Single swaps in a nanobody against a Flammeovirgaceae response regulator

Target, the response regulator: MDNNNYLIVEDQDIETMVTSRLIKKWFPDLVSTEKRNGKEALEYLSNSKNKFPGMIMVDLIMPIMDGFEFLERYDKTFHSKHPNTIVIVFTTSINPRDKTKALSFKCVSGFLEKPIGKDELMKVLK

Starting nanobody, numbered sequentially along the chain: QVQLQESGGGLVQAGGSLRLSCAGSGRIGDISLGAWFRQAPGKEREFVSSIVVVNDVAVYRDSVKGRFTIARDNAANAVYLQMNSLKPEDTAVYYCAAHSYRRKVDYWGQGTQVTVSS

Modelled complex:
């Protein structure tokens, strides 16, 4: 990761809180920014006054702008400018076509099932 | 269609202990997280602790770490919060919560009052 800031893109408050506290327990130096949908996440990333995150964790299923639409726009707009940002899809274990589609985006470094595990996250982080 | 019922609240002197219980009923098979929140008068509801069902990994609010322990009893479909070394600032209504990642749904209990006297 290029820095210790990361972005959680998740519409469920309890999931965001648990995820951020698990990550804080495992990686105390990491600091989260939290957005509730893909649109808010893209607005945050587009604002040059914000520090661009070293890692992005994005859920696939969200209202307003879902994770696939977020990844499509991220891939086109941000990935080439921030090639070292680690983008992780984290979602429930369900449809294998969703995993295949998520991993087809150039920006996506990993696909993790909820609830996230330390070892699985470490593998994506190296 | 998950119902949660808290019990074990009450009045205790500072330094004392209480054990809260949260019994779950209904379609609890896809519950992924158990959690406790609390709300003191005039304050927003705040996170206390959570436990991941599949591997029992627990996280805590910093102010309760080392004093509170969350645990699960799979056979009883229950989550517990052991509260030791209680302080007056722990006075609040404590809410049990459960979350299903698959369904993206929260379930809440009705709350149990904990009062810690100085």
């Amino acid at each position: 990761m290029d820095n210790n800031n990361y972005l959680i893109v998740e519409d469920q408050d309890i999931e965001t809180m648990v995820t951020s506290r698990l990550i804080k327990k495992w990686f105390p130096d990491l600091v989260s920014t939290e957005k509730r949908n893909g649109k808010e996440a893209l607005e945050y990333l587009s604002n040059s006054k914000n520090k661009f995150p070293g890692m992005i964790m994005v859920d696939l299923i969200m209202p307003i702008m879902d994770g696939f639409e977020f990844l499509e726009r991220y891939d086109k707009t941000f990935h080439s400018k921030h090639p070292n940002t680690i983008v992780i899809v984290f979602t429930t274990s369900i449809n294998p076509r969703d995993k295949t589609k998520a991993l087809s985006f150039k920006c996506v470094s990993g696909f993790l099932e909820k609830p996230i595990g330390k070892d699985e996250l470490m593998k994506v982080l190296k | 269609q998950v119902q949660l019922q808290e019990s074990g609240g009450g009045l205790v002197q500072a330094g004392g202990s209480l054990r809260l219980s949260c019994a779950g009923s209904g379609r609890i098979g896809d519950i992924s997280l158990g959690a406790w929140f609390r709300q003191a008068p005039g304050k927003e509801r705040e996170f206390v602790s959570s436990i991941v069902v599949v591997n029992d990994v627990a996280v805590y609010r910093d102010s309760v770490k080392g004093r509170f322990t969350i645990a699960r009893d799979n056979a009883a479909n229950a989550v517990y919060l052991q509260m030791n070394s209680l302080k007056p600032e722990d006075t609040a209504v404590y809410y049990c919560a459960a979350h299903s990642y698959r369904r993206k749904v929260d379930y809440w209990g009705q709350g149990t009052q904990v009062t810690v006297s100085s």

All structures and effects described here came from computer prediction, not from measurement.

Mutant 1. Asp106→Trp replaced a CDR3 residue that lay against the target's Ile14. Predicted affinity fell sharply, and the starting nanobody remained the working design. No reliable complex emerged, possibly because the large indole could not fit where the short acid had sat.

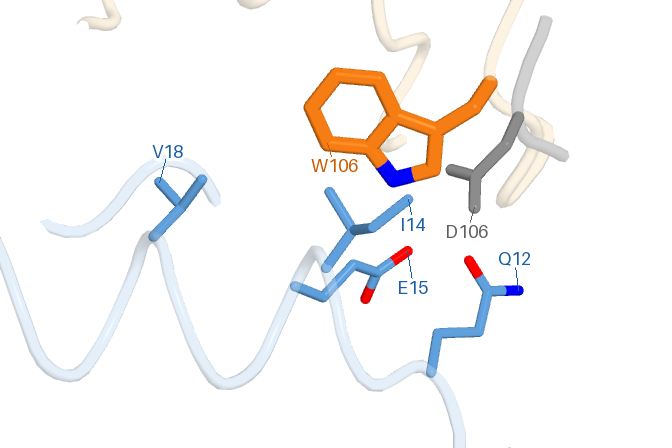
Asp106→Trp near target Gln12, Ile14, Glu15 and Val18, with the old side chain gray, the new one orange and target residues blue. Here and below, any dashes link polar atoms that lie close in one sampled model; only those that persist from model to model count as bonds in the text.

Mutant 2. Arg102→Leu, also in CDR3, changed a side chain that only grazed target Thr92. The mutant ranked higher and became the working design. Leu102 packed against target Ile94, and the binder's Val54 gained contact with target Pro115. A hydrophobic side chain probably suited the nonpolar Ile94 better than a long, charged one.

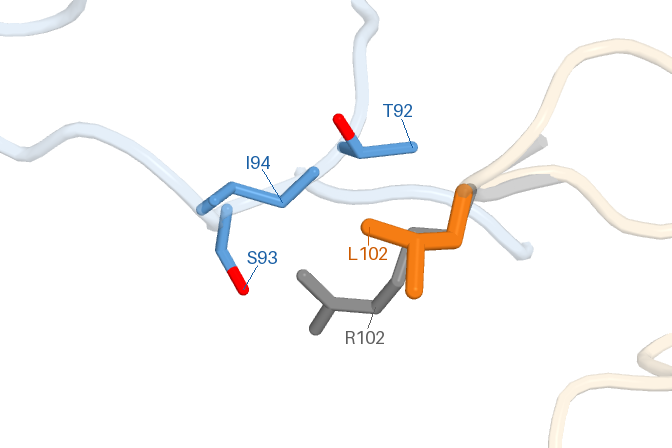
Arg102→Leu beside target Thr92, Ser93 and Ile94.

Mutant 3. Tyr101→Phe removed the hydroxyl from a CDR3 ring that rested on target Glu15, Lys114 and Pro115. Predicted affinity dropped steeply, and tyrosine stayed. Phe101 kept those contacts and added target Thr92, while the binder's Arg61 came close to the like-charged target Arg21. That repulsion or the missing hydroxyl may have mattered, but the local packing did not explain the loss.

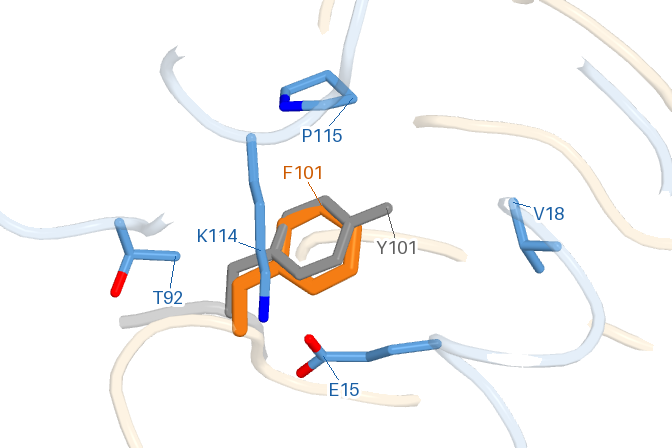
Tyr101→Phe among target Glu15, Val18, Thr92, Lys114 and Pro115.

Mutant 4. The swap was Lys104→Asn in CDR3. The lysine formed salt bridges with target Glu10, Asp11 and Asp59, packed on Gln12 and Ile61, and hydrogen-bonded to the Ile61 backbone, though it also lay near the target's positive Lys114. This mutant ranked far lower and was dropped. Its pose was uncertain; a short, neutral amide presumably lacked the reach and charge to engage the acidic cluster.

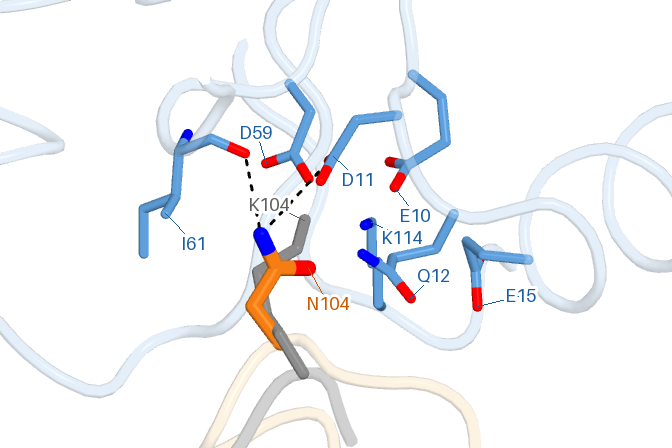
Lys104→Asn with target Glu10, Asp11, Gln12, Glu15, Asp59, Ile61 and Lys114.

Mutant 5. Tyr101→Glu put an acid in place of the ring lying on target Glu15, Lys114 and Pro115. A large fall in predicted affinity followed, so the working design stood. The nanobody could not be placed with confidence. Glutamate likely gave up the ring's packing and may have repelled Glu15, despite the nearby lysine.

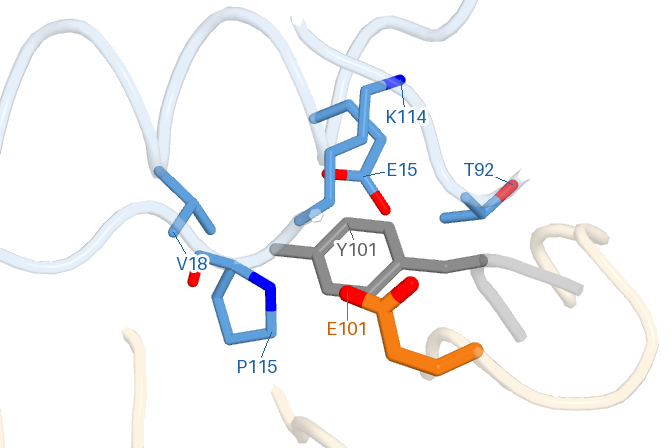
Tyr101→Glu amid target Glu15, Val18, Thr92, Lys114 and Pro115.

Mutant 6. In CDR2, Val59→Met lengthened a side chain packed against target Arg21 and Leu22. It ranked much lower, and valine was kept. No dependable pose was found. Both side chains are hydrophobic, which suggested that valine's compact, branched shape mattered against this helix.

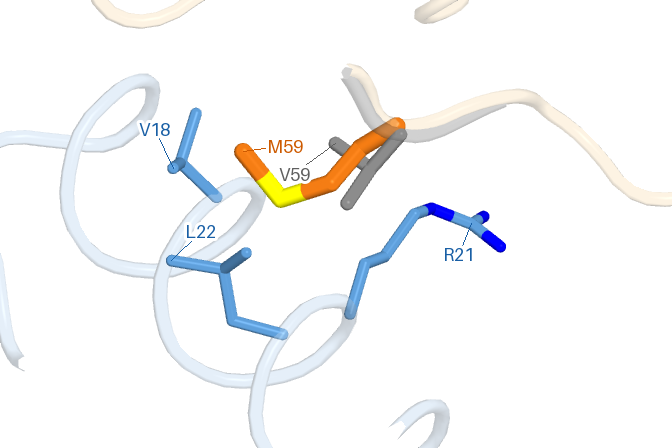
Val59→Met near target Val18, Arg21 and Leu22, with the mutant laid onto the earlier design's pose.

Mutant 7. Leu33→Trp enlarged the CDR1 residue that touched target Val18. Predicted affinity fell a long way, and the swap was discarded. The model settled on no convincing arrangement, perhaps because tryptophan overfilled a space that leucine fitted.

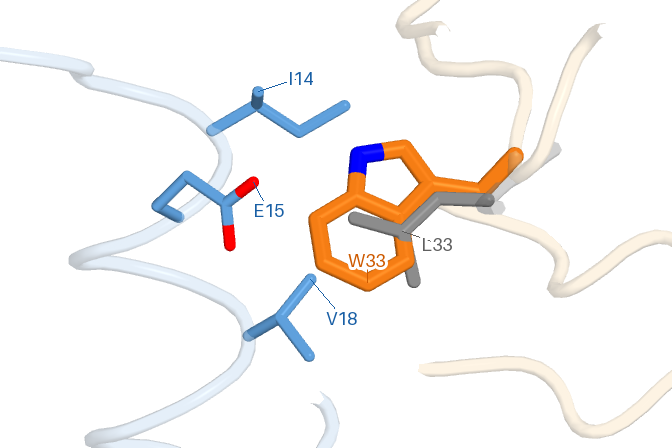
Leu33→Trp facing target Ile14, Glu15 and Val18.

Mutant 8. Leu33→Asn made the same contact with target Val18 polar, at a similar size. The mutant ranked far below the working design, which kept its leucine. Again the pose was unreliable. An amide is costly to bury against valine, so the two swaps together implied a need for both moderate size and hydrophobic character.

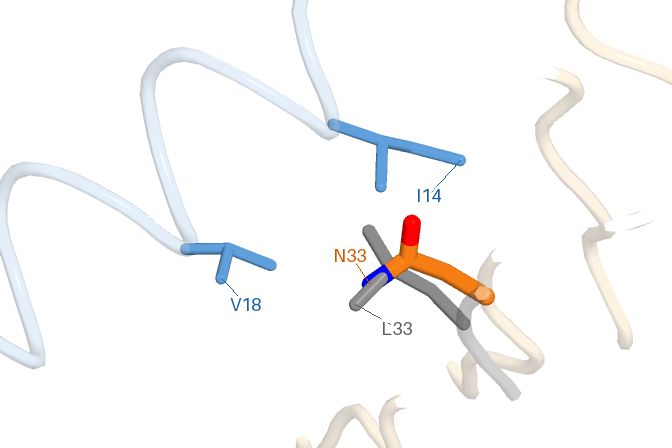
Leu33→Asn facing target Ile14 and Val18.

Mutant 9. Ala97→Trp added bulk at the base of CDR3, where alanine just brushed target Ile14. The result was a steep drop in predicted affinity, and alanine remained. No trustworthy complex was obtained. The light contact apparently did not signal enough free space for an indole.

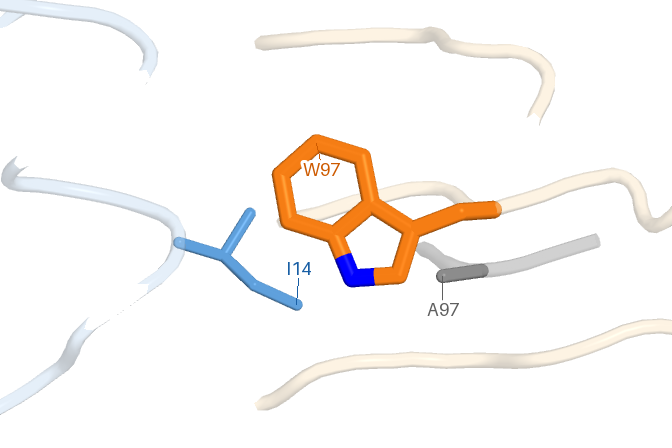
Ala97→Trp next to target Ile14.

Mutant 10. Tyr101→Arg brought a positive charge to the position contacting target Glu15, Lys114 and Pro115. It ranked far lower and was set aside. The placement was too uncertain to yield contacts. Any attraction to Glu15 may have been outweighed by repulsion from Lys114 and the loss of the ring.

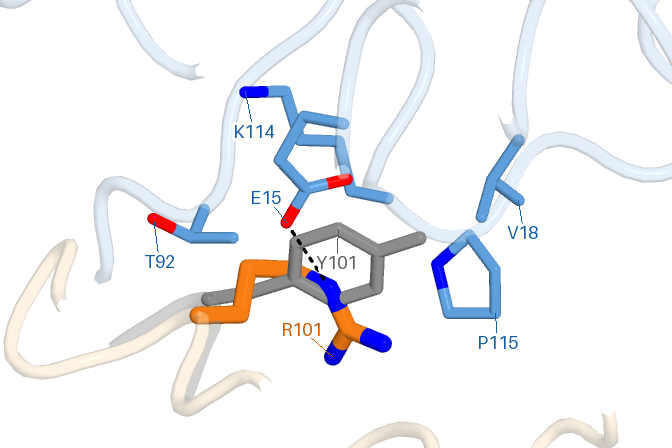
Tyr101→Arg surrounded by target Glu15, Val18, Thr92, Lys114 and Pro115.

Mutant 11. Tyr101→Ser kept a hydroxyl but removed the ring that lay on target Glu15, Lys114 and Pro115. Predicted affinity fell heavily, leaving the working design unchanged. Ser101 hydrogen-bonded to Glu15 and touched target Thr92 but no longer reached Lys114 or Pro115. The backbone hydrogen bond from the binder's Ala58 to target Lys25 also disappeared. Taken together, the swaps at this position suggested that ring and hydroxyl were both needed.

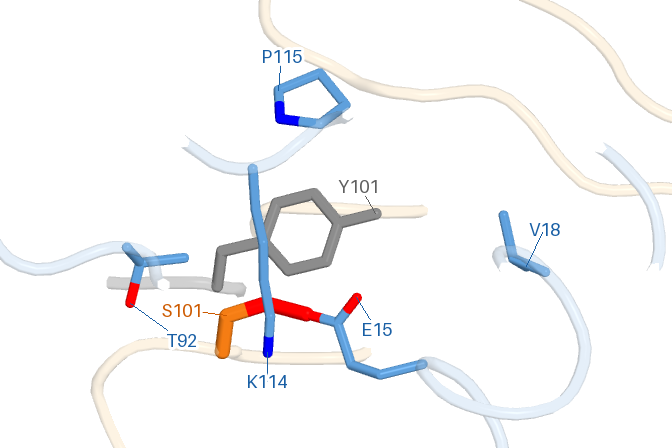
Tyr101→Ser with target Glu15, Val18, Thr92, Lys114 and Pro115.

Mutant 12. His99→Leu altered a CDR3 residue that packed on target Gln12, Ile14 and Glu15 and hydrogen-bonded to Glu15. The mutant ranked much lower, so histidine was retained. There was no credible pose to inspect, but leucine could not supply that hydrogen bond and probably left the acid poorly satisfied.

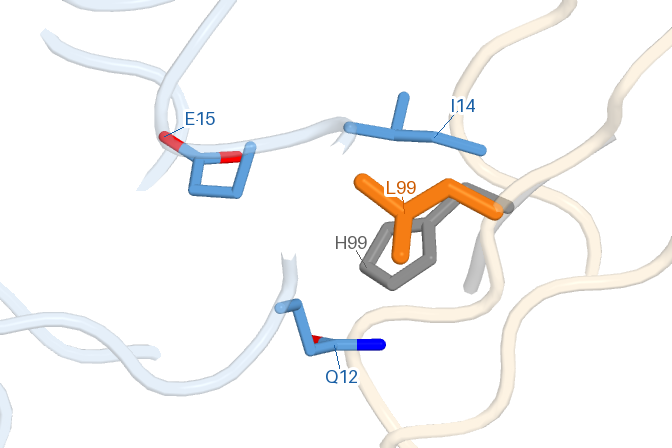
His99→Leu beside target Gln12, Ile14 and Glu15.

Mutant 13. Val57→Glu replaced a CDR2 residue in only marginal contact with target Leu22 and Lys25. Predicted affinity rose, and the swap joined Leu102 in the working design. Glu57 packed on Leu22, formed a salt bridge with Lys25 and hydrogen-bonded to target Trp26. Its extra length likely let the carbon stem cover the leucine while the carboxylate reached two polar partners.

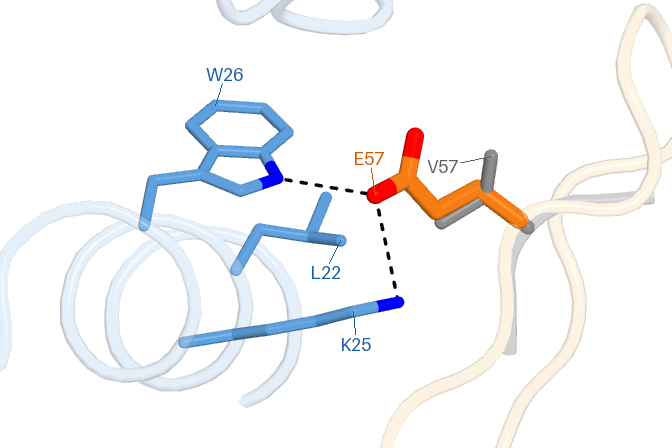
Val57→Glu near target Leu22, Lys25 and Trp26.

Mutant 14. Val105→Gln changed a CDR3 residue that skimmed target Gln12. It ranked higher and was carried forward with Leu102 and Glu57. Gln105 itself still hardly met Gln12, so its own contacts did not account for the gain. Elsewhere, the binder's Leu33, Ser50 and Val52 picked up target Glu15, Val18 and Leu22, respectively, while its Lys104 lost contact with Gln12. The benefit may have come from a small reseating of the nanobody.

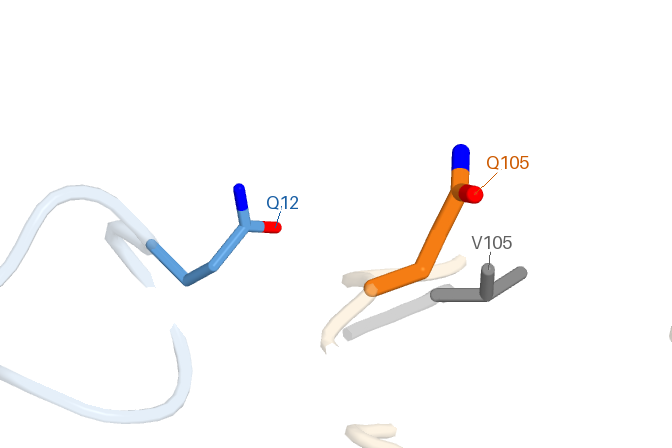
Val105→Gln next to target Gln12.

Mutant 15. His99→Phe substituted a nonpolar ring for the histidine, which by then packed on target Gln12 and Glu15 and still hydrogen-bonded to Glu15. Predicted affinity fell markedly, and the swap was not kept. Phe99 touched only target Ile14. The binder's Leu33 shifted from target Glu15 to Ile14, its Phe37 lost target Met17, and its Ser50 lost target Val18. A new backbone hydrogen bond from binder Tyr60 to target Arg21, and renewed contact between binder Lys104 and target Gln12, evidently did not compensate. As with leucine, the likely cost was the missing polar partner for Glu15.

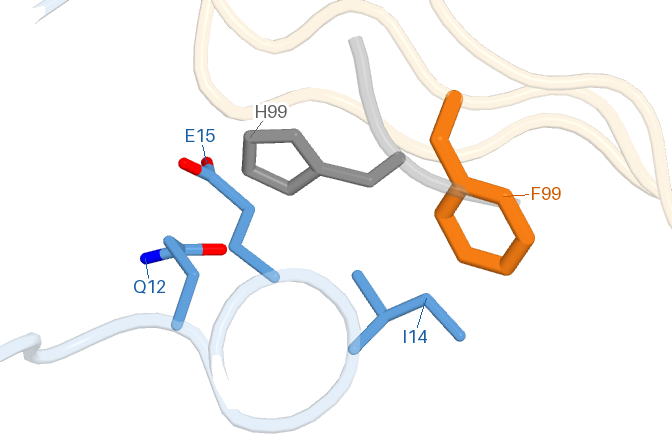
His99→Phe beside target Gln12, Ile14 and Glu15.

The best design overall was mutant 14, carrying Val57→Glu, Arg102→Leu and Val105→Gln. It ranked far higher than the start, and its interface was predicted with confidence.

Final nanobody: QVQLQESGGGLVQAGGSLRLSCAGSGRIGDISLGAWFRQAPGKEREFVSSIVVVNDEAVYRDSVKGRFTIARDNAANAVYLQMNSLKPEDTAVYYCAAHSYLRKQDYWGQGTQVTVSS

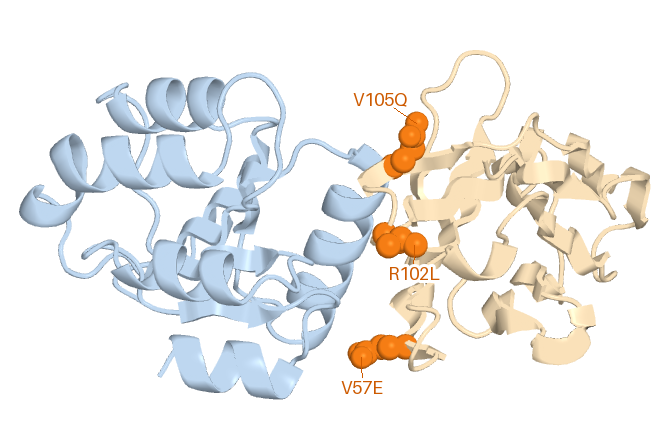
The whole final complex, with the target pale blue, the binder pale orange and the side chains that differ from the start as orange spheres.

Against this target, the predictions favored a long, positive side chain at binder position 104, where lysine ended up bridging target Glu10, Asp11, Glu15 and Asp59. They favored a hydrogen-bonding histidine at 99 for target Glu15, and tyrosine at 101 against target Glu15, Thr92, Lys114 and Pro115. Along the target helix running from Ile14 to Trp26, they preferred compact side chains: the binder's Leu33 on Val18, Val59 on Arg21 and Leu22, and Ala97 and Asp106 at Ile14. The binder's framework residues Phe37, Phe47 and Trp108, none of them varied, added aromatic cover over target Ile14, Met17 and Arg21.

The predicted gains all came at positions that had scarcely touched the target. An acid at binder position 57 suited target Lys25 and Trp26. Leucine at 102 and glutamine at 105 were also favored, although neither was among the final design's main contacts. The changes to avoid, by these predictions, were extra bulk at binder positions 33, 59, 97 and 106, a polar amide at 33, nonpolar replacements at 99, a short neutral residue at 104, and even a conservative departure from tyrosine at 101.